# Substitutions in a minibinder against an SRPBCC family protein

Target, an SRPBCC family protein from Paracoccaceae: MKFSSQEDIEAPAQAVFAALCDHEQFQRVMQQRGIAMRRVDDRPEVGPGMAWEIDFKFRGRARKLRCLVTEVQAPERLGLSNESDGLTGDVAISVVTLAPNRSRLLVLVEMKPKNLSARLLLQSMRFAKGSLDRKFKSRLHDWAVQMCRSGQVNSG

Starting binder: NKSSKSFNFVDLMFDFAEDIYDDVMKVIKKILKKMKKKFTPKQREKFDKYVDNDDDELFEFYAEIVQ

This is the structural model for those sequences.
């Protein structure tokens, strides 16, 4: 199952890409949610092979997720592979420069089942695809607005 | 219970997972309501209990019914 959306952002591609790759901020935010996130690779810099193990609770169940960076072509492309017991989720992110201070962010999420329970979940999601597509776009839009607000509110 | 105001990209993904859960549970309730007249009395009691309590076991009940 695939979810895709795009947003135009009043920021340079480098600023958008930096916000997407701020893994130290991501770790701080995850800790605030009570979610353990730890590096499982020893790479010194962001690049393919950088990986995280994430331990969290979702709806009362302990869950484990492994996130792997599969592609980094700064400032234009970021690829992530996410794996859990029942599901895989691939994230492909592209940032296209439209103007010196305007970029297009494109996000594609693809989810695949690894077991029968996840297959049933994804089949059930098909009945909500229209609603989920709208919510995915709305969440991406909210992120884009907040990212720009943090950089542009004072220039106003 | 949800944050729609997160600006961190990873928060977006976790918030969307909550959206998936919410929408799937709505769909499952709707499907099971249409099947309710074919439930045994025990199945109907379980369904009503899981819906009333907003119980996560509703998905497992759905899986049993549809196999």
């Amino acid at each position: 199952m695939k979810f895709s959306s795009q947003e135009d952002i009043e920021a340079p591609a480098q600023a958008v890409f930096a916000a997407l790759c701020d893994h130290e901020q991501f770790q701080r935010v995850m800790q605030q949610r009570g979610i353990a996130m730890r590096r499982v690779d020893d790479r010194p810099e962001v690049g393919p092979g950088m990986a995280w193990e994430i331990d969290f609770k979702f709806r009362g169940r302990a869950r484990k997720l492994r996130c792997l960076v599969t592609e980094v072509q700064a400032p234009e492309r970021l690829g992530l592979s996410n794996e859990s017991d029942g599901l895989t989720g691939d994230v492909a992110i592209s940032v296209v420069t439209l103007a010196p201070n305007r970029s297009r962010l494109l996000v594609l999420v693809e989810m695949k089942p690894k077991n029968l329970s996840a297959r049933l979940l994804l089949q059930s999601m098909r009945f909500a695809k229209g609603s989920l597509d709208r919510k995915f776009k709305s969440r991406l839009h909210d992120w884009a607005v907040q990212m720009c607000r943090s950089g542009q509110v004072n220039s106003g | 219970n949800k944050s729609s105001k997160s600006f961190n990209f990873v928060d977006l993904m976790f918030d969307f997972a909550e959206d998936i859960y919410d929408d799937v549970m709505k769909v499952i309730k709707k499907i099971l309501k249409k099947m309710k007249k074919k439930f045994t009395p025990k199945q109907r009691e379980k369904f009503d209990k899981y819906v009333d309590n907003d119980d996560d076991e509703l998905f497992e009940f759905y899986a049993e019914i549809v196999q």

All structures and binding outcomes here come from computer predictions of the interface, and none has been checked by experiment.

## D11→P + F14→V + V27→I

This mutant is predicted to weaken binding relative to the starting design, which remains the running best. In the binder's first helix, proline removes D11's salt bridge to target R33, and valine only grazes a patch where F14 met target M30, I35 and F56. Either loss could outweigh I27's added contact with target A128.

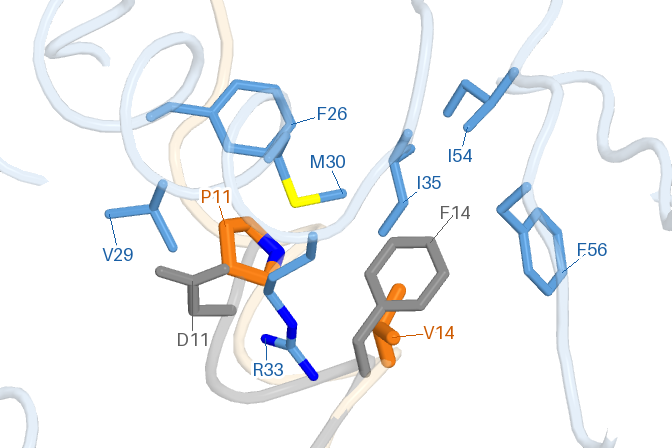
F14→V and D11→P near target M30, R33, I35 and F56, with old side chains gray, new ones orange and target residues blue. Throughout, dashed lines are the polar contacts of just the one model drawn; the text counts only contacts that most of the models share.

## D19→E + I20→V + F59→Y

Predicted binding weakens, so the substitutions are dropped. Binder E19 preserves the salt bridge to target R139, but the shorter V20 no longer reaches target M111. In the third helix, Y59 adds hydrogen bonds to the backbone of target S117 and L121. New hydrogen bonds evidently do not guarantee a better design.

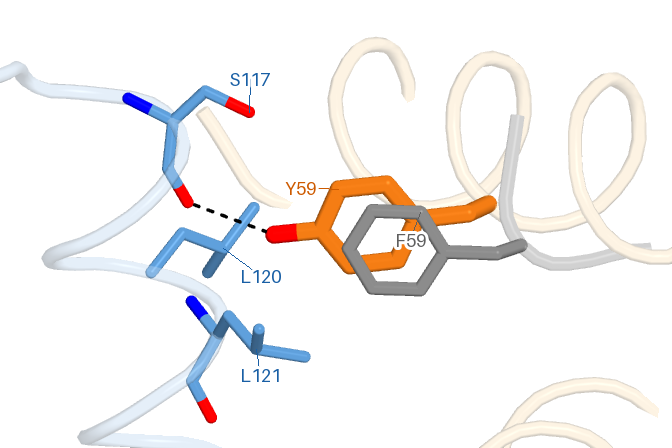
F59→Y beside target S117, L120 and L121.

## S3→A + D11→N + F59→H

The prediction is again weaker binding. Binder N11 offers target R33 a neutral hydrogen bond in place of a salt bridge, while the more polar H59 loses phenylalanine's snug fit against target L120 and L121. Both are plausible costs, whereas A3 hardly meets the target.

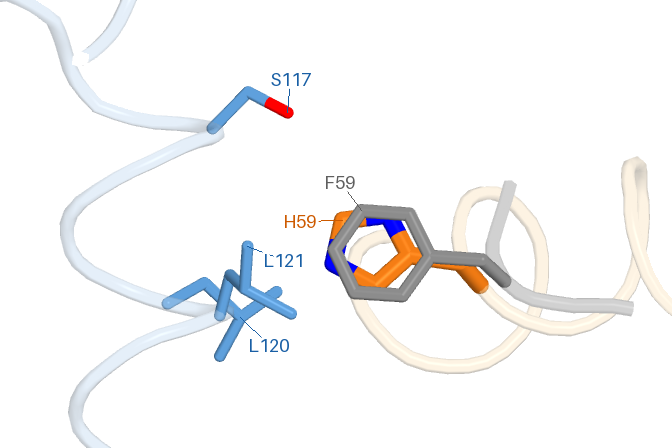
F59→H with target S117, L120 and L121.

## F9→I + A17→E + V27→A

Together these are predicted to weaken binding. Binder I9 keeps target L20 and I93 but gives up V107 and W143, and A27 retreats from target F127. E17 gains a salt bridge to target R63, apparently too little to offset the thinner hydrophobic contact.

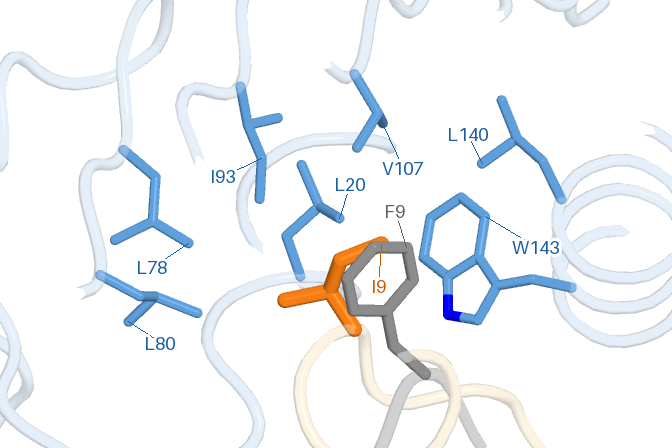
F9→I among target L20, I93, V107 and W143.

## L12→M + D23→E + K38→D

Predicted binding is essentially unchanged, and the starting design stays. Binder M12 loses target W143 but holds R139 and L140. E23 retains the hydrogen bond to target S131 without aspartate's salt bridge to K135, suggesting that this charge pair is dispensable. Binder position 38 makes no lasting contact.

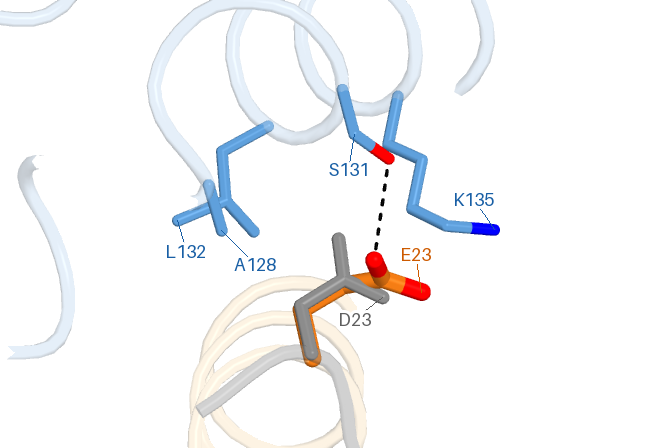
D23→E near target S131, L132 and K135.

## F9→R + M13→F + F14→R

These substitutions leave predicted binding about level and are not kept. Binder R9 trades much of its hydrophobic contact for hydrogen bonds to target H23 and the backbone of L20, while F13 reaches target V91 as well as V109. R14 abandons its hydrophobic patch and approaches the like-charged target R33. Gains may be masking losses here.

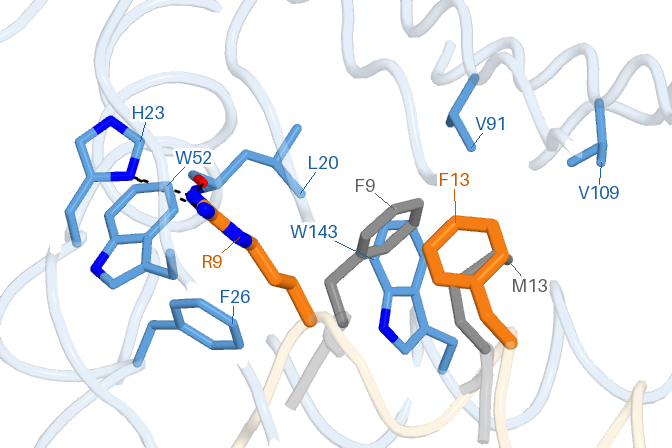
F9→R and M13→F with target L20, H23, F26, V91, V109 and W143.

## F16→M + I20→F + F59→I

This combination is predicted to weaken binding greatly. Binder M16 loses the ring's contacts with target F3 and L132. F20 picks up target F3 but leaves M111, and I59 only brushes target L121. All the new side chains are hydrophobic, so shape probably matters as well as greasiness.

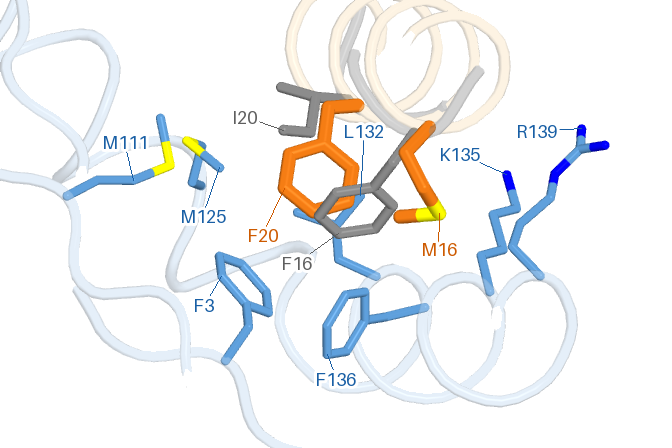
F16→M and I20→F among target F3, M111, M125, L132 and F136.

## K2→W + F9→Y + E60→L

No clear change in binding is predicted, and the running best stands. Binder W2 finds target A15 and M147, while Y9 stays against target W143 and hydrogen-bonds to the backbone of L20. L60 forfeits the salt bridge to target R61, perhaps cancelling any benefit.

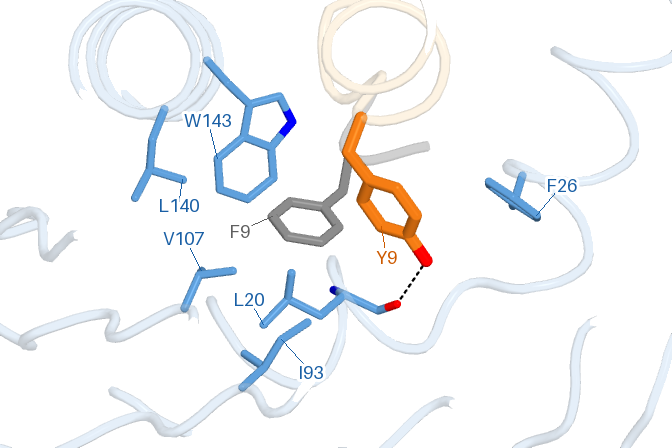
F9→Y beside target L20, F26 and W143.

## E18→D + K36→Y + A63→K

Predicted binding holds steady, so nothing is carried forward. Though shorter, binder D18 still lies against target F58 and pairs with R59. K63 gains a hydrogen bond to target S117, but binder F59 slips off target L120. Y36 has no stable partner on the target.

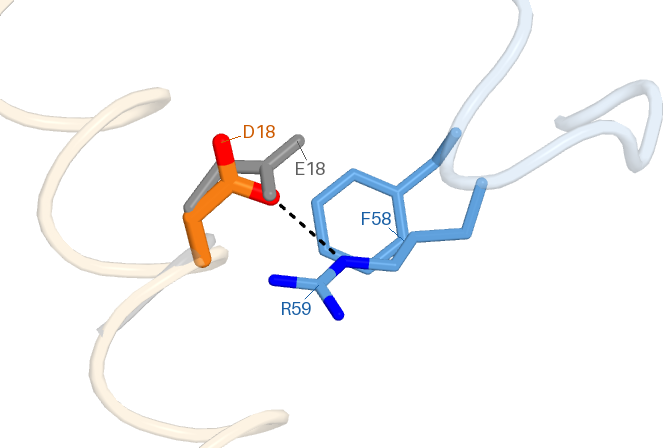
E18→D next to target F58 and R59.

## V10→F + Y21→H + D56→E

This mutant is predicted to strengthen binding and becomes the running best. Binder F10 keeps valine's contacts with target F26 and M30 and extends to M37. H21 sits against target F58 and R59, as tyrosine did. In the third helix, the longer E56 reaches target R61 and forms a salt bridge with R63, while binder E57 pairs with target R61. Fuller hydrophobic contact and better charge pairing could both contribute.

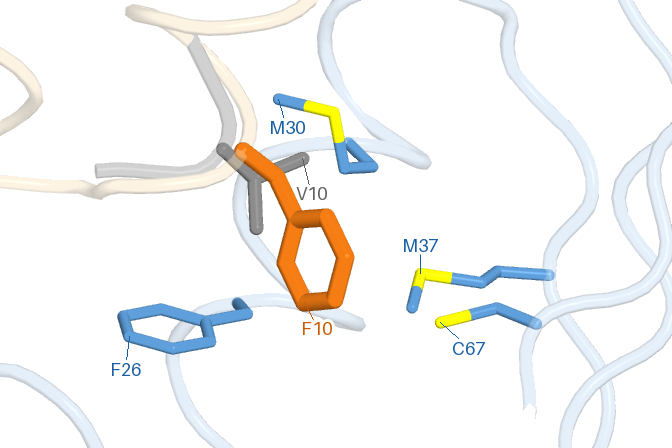
V10→F with target F26, M30 and M37.

## F10→V + E56→D + Y62→F

Binding is predicted to match the running best, which is retained. Binder V10 loses target M37, D56 pairs with target R61 instead of R63, and F62 rests on target L120 as before. Reversing two of the previous substitutions has no evident cost. That hints at a role for binder H21, but its contacts offer no explanation, and Y62→F clouds the comparison.

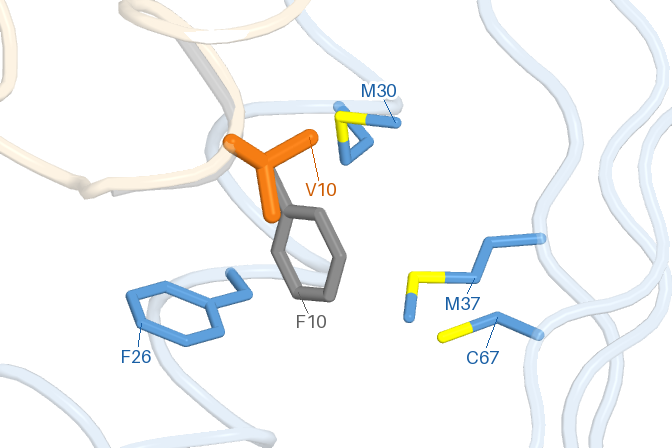
F10→V with target F26, M30 and M37.

## K5→P + S6→G + E56→A

The predicted effect on binding is negligible, and the mutant is set aside. Binder loop positions 5 and 6 only skim the target, before and after. A56 still touches target R61 but cannot form the salt bridge to R63, which therefore seems inessential.

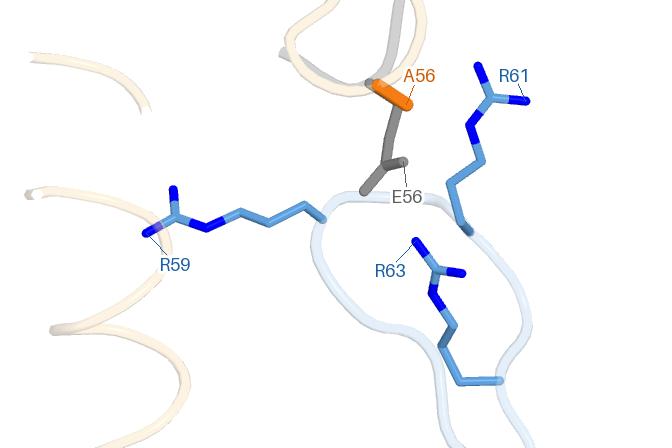
E56→A near target R59, R61 and R63.

## S6→N + F7→Y + D23→E

Predicted binding barely moves, leaving the running best in place. In the binder's opening loop, N6 remains peripheral, and Y7 stays against target W143 and Q146 while losing M147, S150 and the backbone hydrogen bond to W143. Binder E23 again keeps its hydrogen bond to target S131 but not the salt bridge to K135.

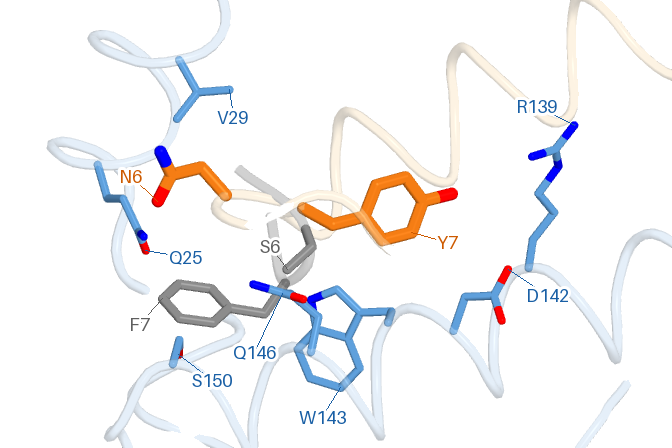
F7→Y and S6→N near target V29, W143, Q146 and S150.

## F10→W + F16→D + V24→T

Binding is predicted to weaken sharply. The binder cannot be placed reliably, so its new contacts are unknown. D16 puts a charge where a ring met target F3, L132 and F136, a likely penalty. However, W10 also adds bulk at a site lined by target F26 and M30, and T24 adds polarity where valine met target L121 and M125.

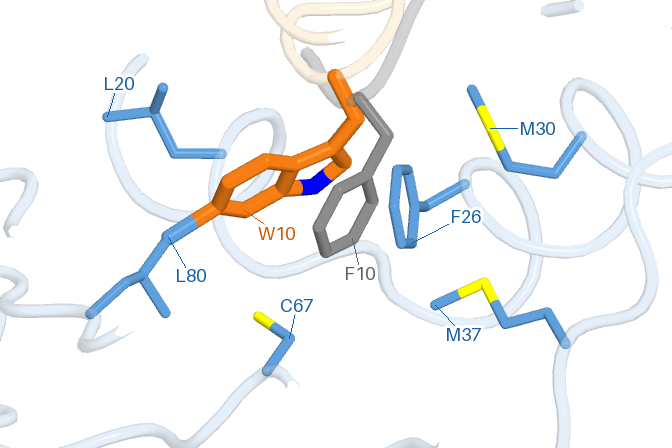
F10→W with target F26, M30 and M37.

## L12→V + M13→R + F14→K

The models predict much weaker binding. Binder V12 loses target L140, R13 exchanges hydrophobic contact with target V109 for a hydrogen bond to N82, and K14 loses target F56. Adding positive charge along this largely nonpolar face may be costly, although the earlier mutant containing R14 shows that such a charge can be tolerated in some combinations.

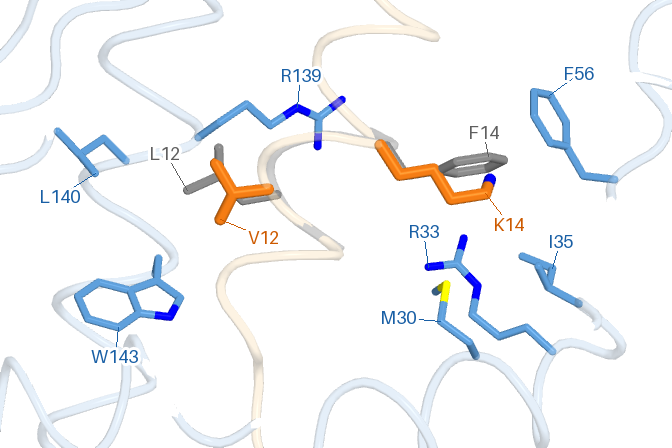
L12→V and F14→K with target I35, F56, R139, L140 and W143.

## S3→K + F7→Y + E18→D

Predicted binding strengthens, and this mutant takes over as the running best. Binder Y7 now lies against target D142, W143 and Q146, and the backbones of binder K5 and S6 hydrogen-bond to target Q146 and R33, respectively. D18 preserves the salt bridge to target R59, and K3 makes no lasting contact. The loop may be better seated, but Y7 and D18 each appeared earlier in neutral mutants, so no single substitution can take the credit.

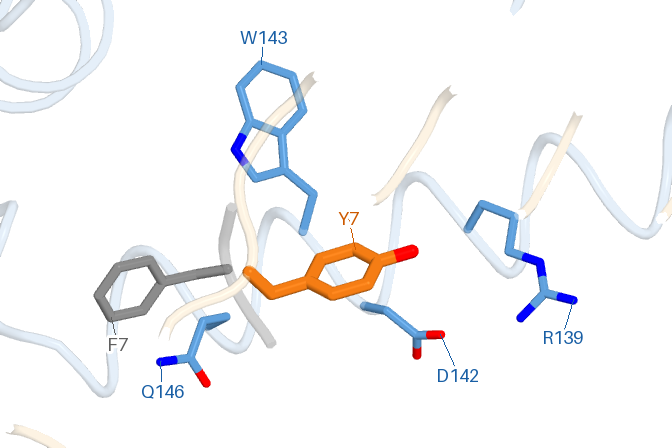
F7→Y near target D142, W143 and Q146, with the old binder laid onto the new pose.

## D11→Q + F14→K + E56→D

These substitutions are predicted to weaken binding and are discarded. Binder Q11 reduces the salt bridge with target R33 to a hydrogen bond, and K14 touches target I35 instead of the rings of F56 and F58. The loop's new backbone hydrogen bonds also disappear. Binder D56 gains salt bridges to target R59 and R63, which apparently cannot compensate.

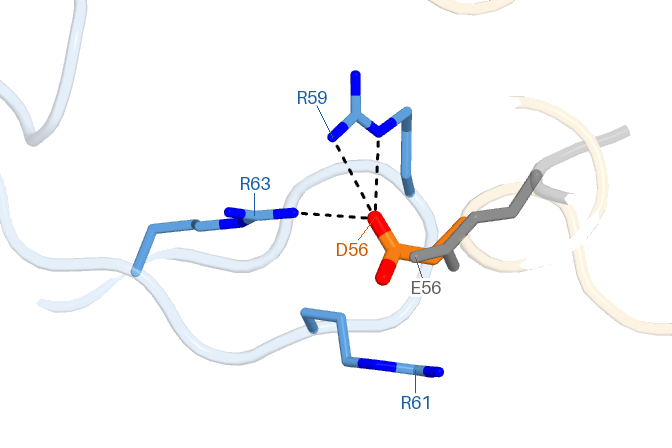
E56→D among target R59, R61 and R63.

## The final design

The best design overall carries S3→K + F7→Y + V10→F + E18→D + Y21→H + D56→E. It has a confidently modelled interface and is predicted to bind more strongly than the starting binder.

Final binder: NKKSKSYNFFDLMFDFADDIHDDVMKVIKKILKKMKKKFTPKQREKFDKYVDNDDEELFEFYAEIVQ

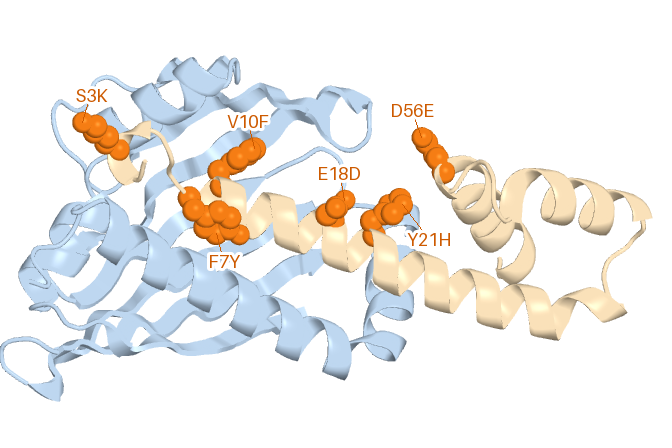
The final complex, with the target pale blue, the binder pale orange and side chains that differ from the start as orange spheres.

## What this target wants from a binder

The predictions favor a well-fitted hydrophobic face on the binder's first helix, though grouped substitutions make each position's role an inference. Keep binder F16 against target F3, L132 and F136, and I20 against target M111 and M125: every mutant altering either fares worse. Binder F14 suits target F56 and F58, and V27 suits target F127. Binder positions 9, 10, 12 and 13 contribute too but allow more variety, including phenylalanine or valine at 10. In the third helix, binder F59 is favored against target L120 and L121.

Around this face, the models favor acidic side chains facing the target's basic ones. Binder D11 pairs with target R33, and every mutant replacing it has weaker predicted binding. Binder D18 and D22 pair with target R59, and D19 with target R139. The salt bridges from binder positions 23 and 56 seem optional. Binder Y7 and H21 are worth retaining as parts of the combinations that improve predicted binding.

Avoid shrinking or reshaping the central hydrophobic side chains, putting a charge at binder position 16, or crowding positive charges into positions 13 and 14. Extra hydrogen bonds and salt bridges do not reliably make up for lost hydrophobic fit in these predictions.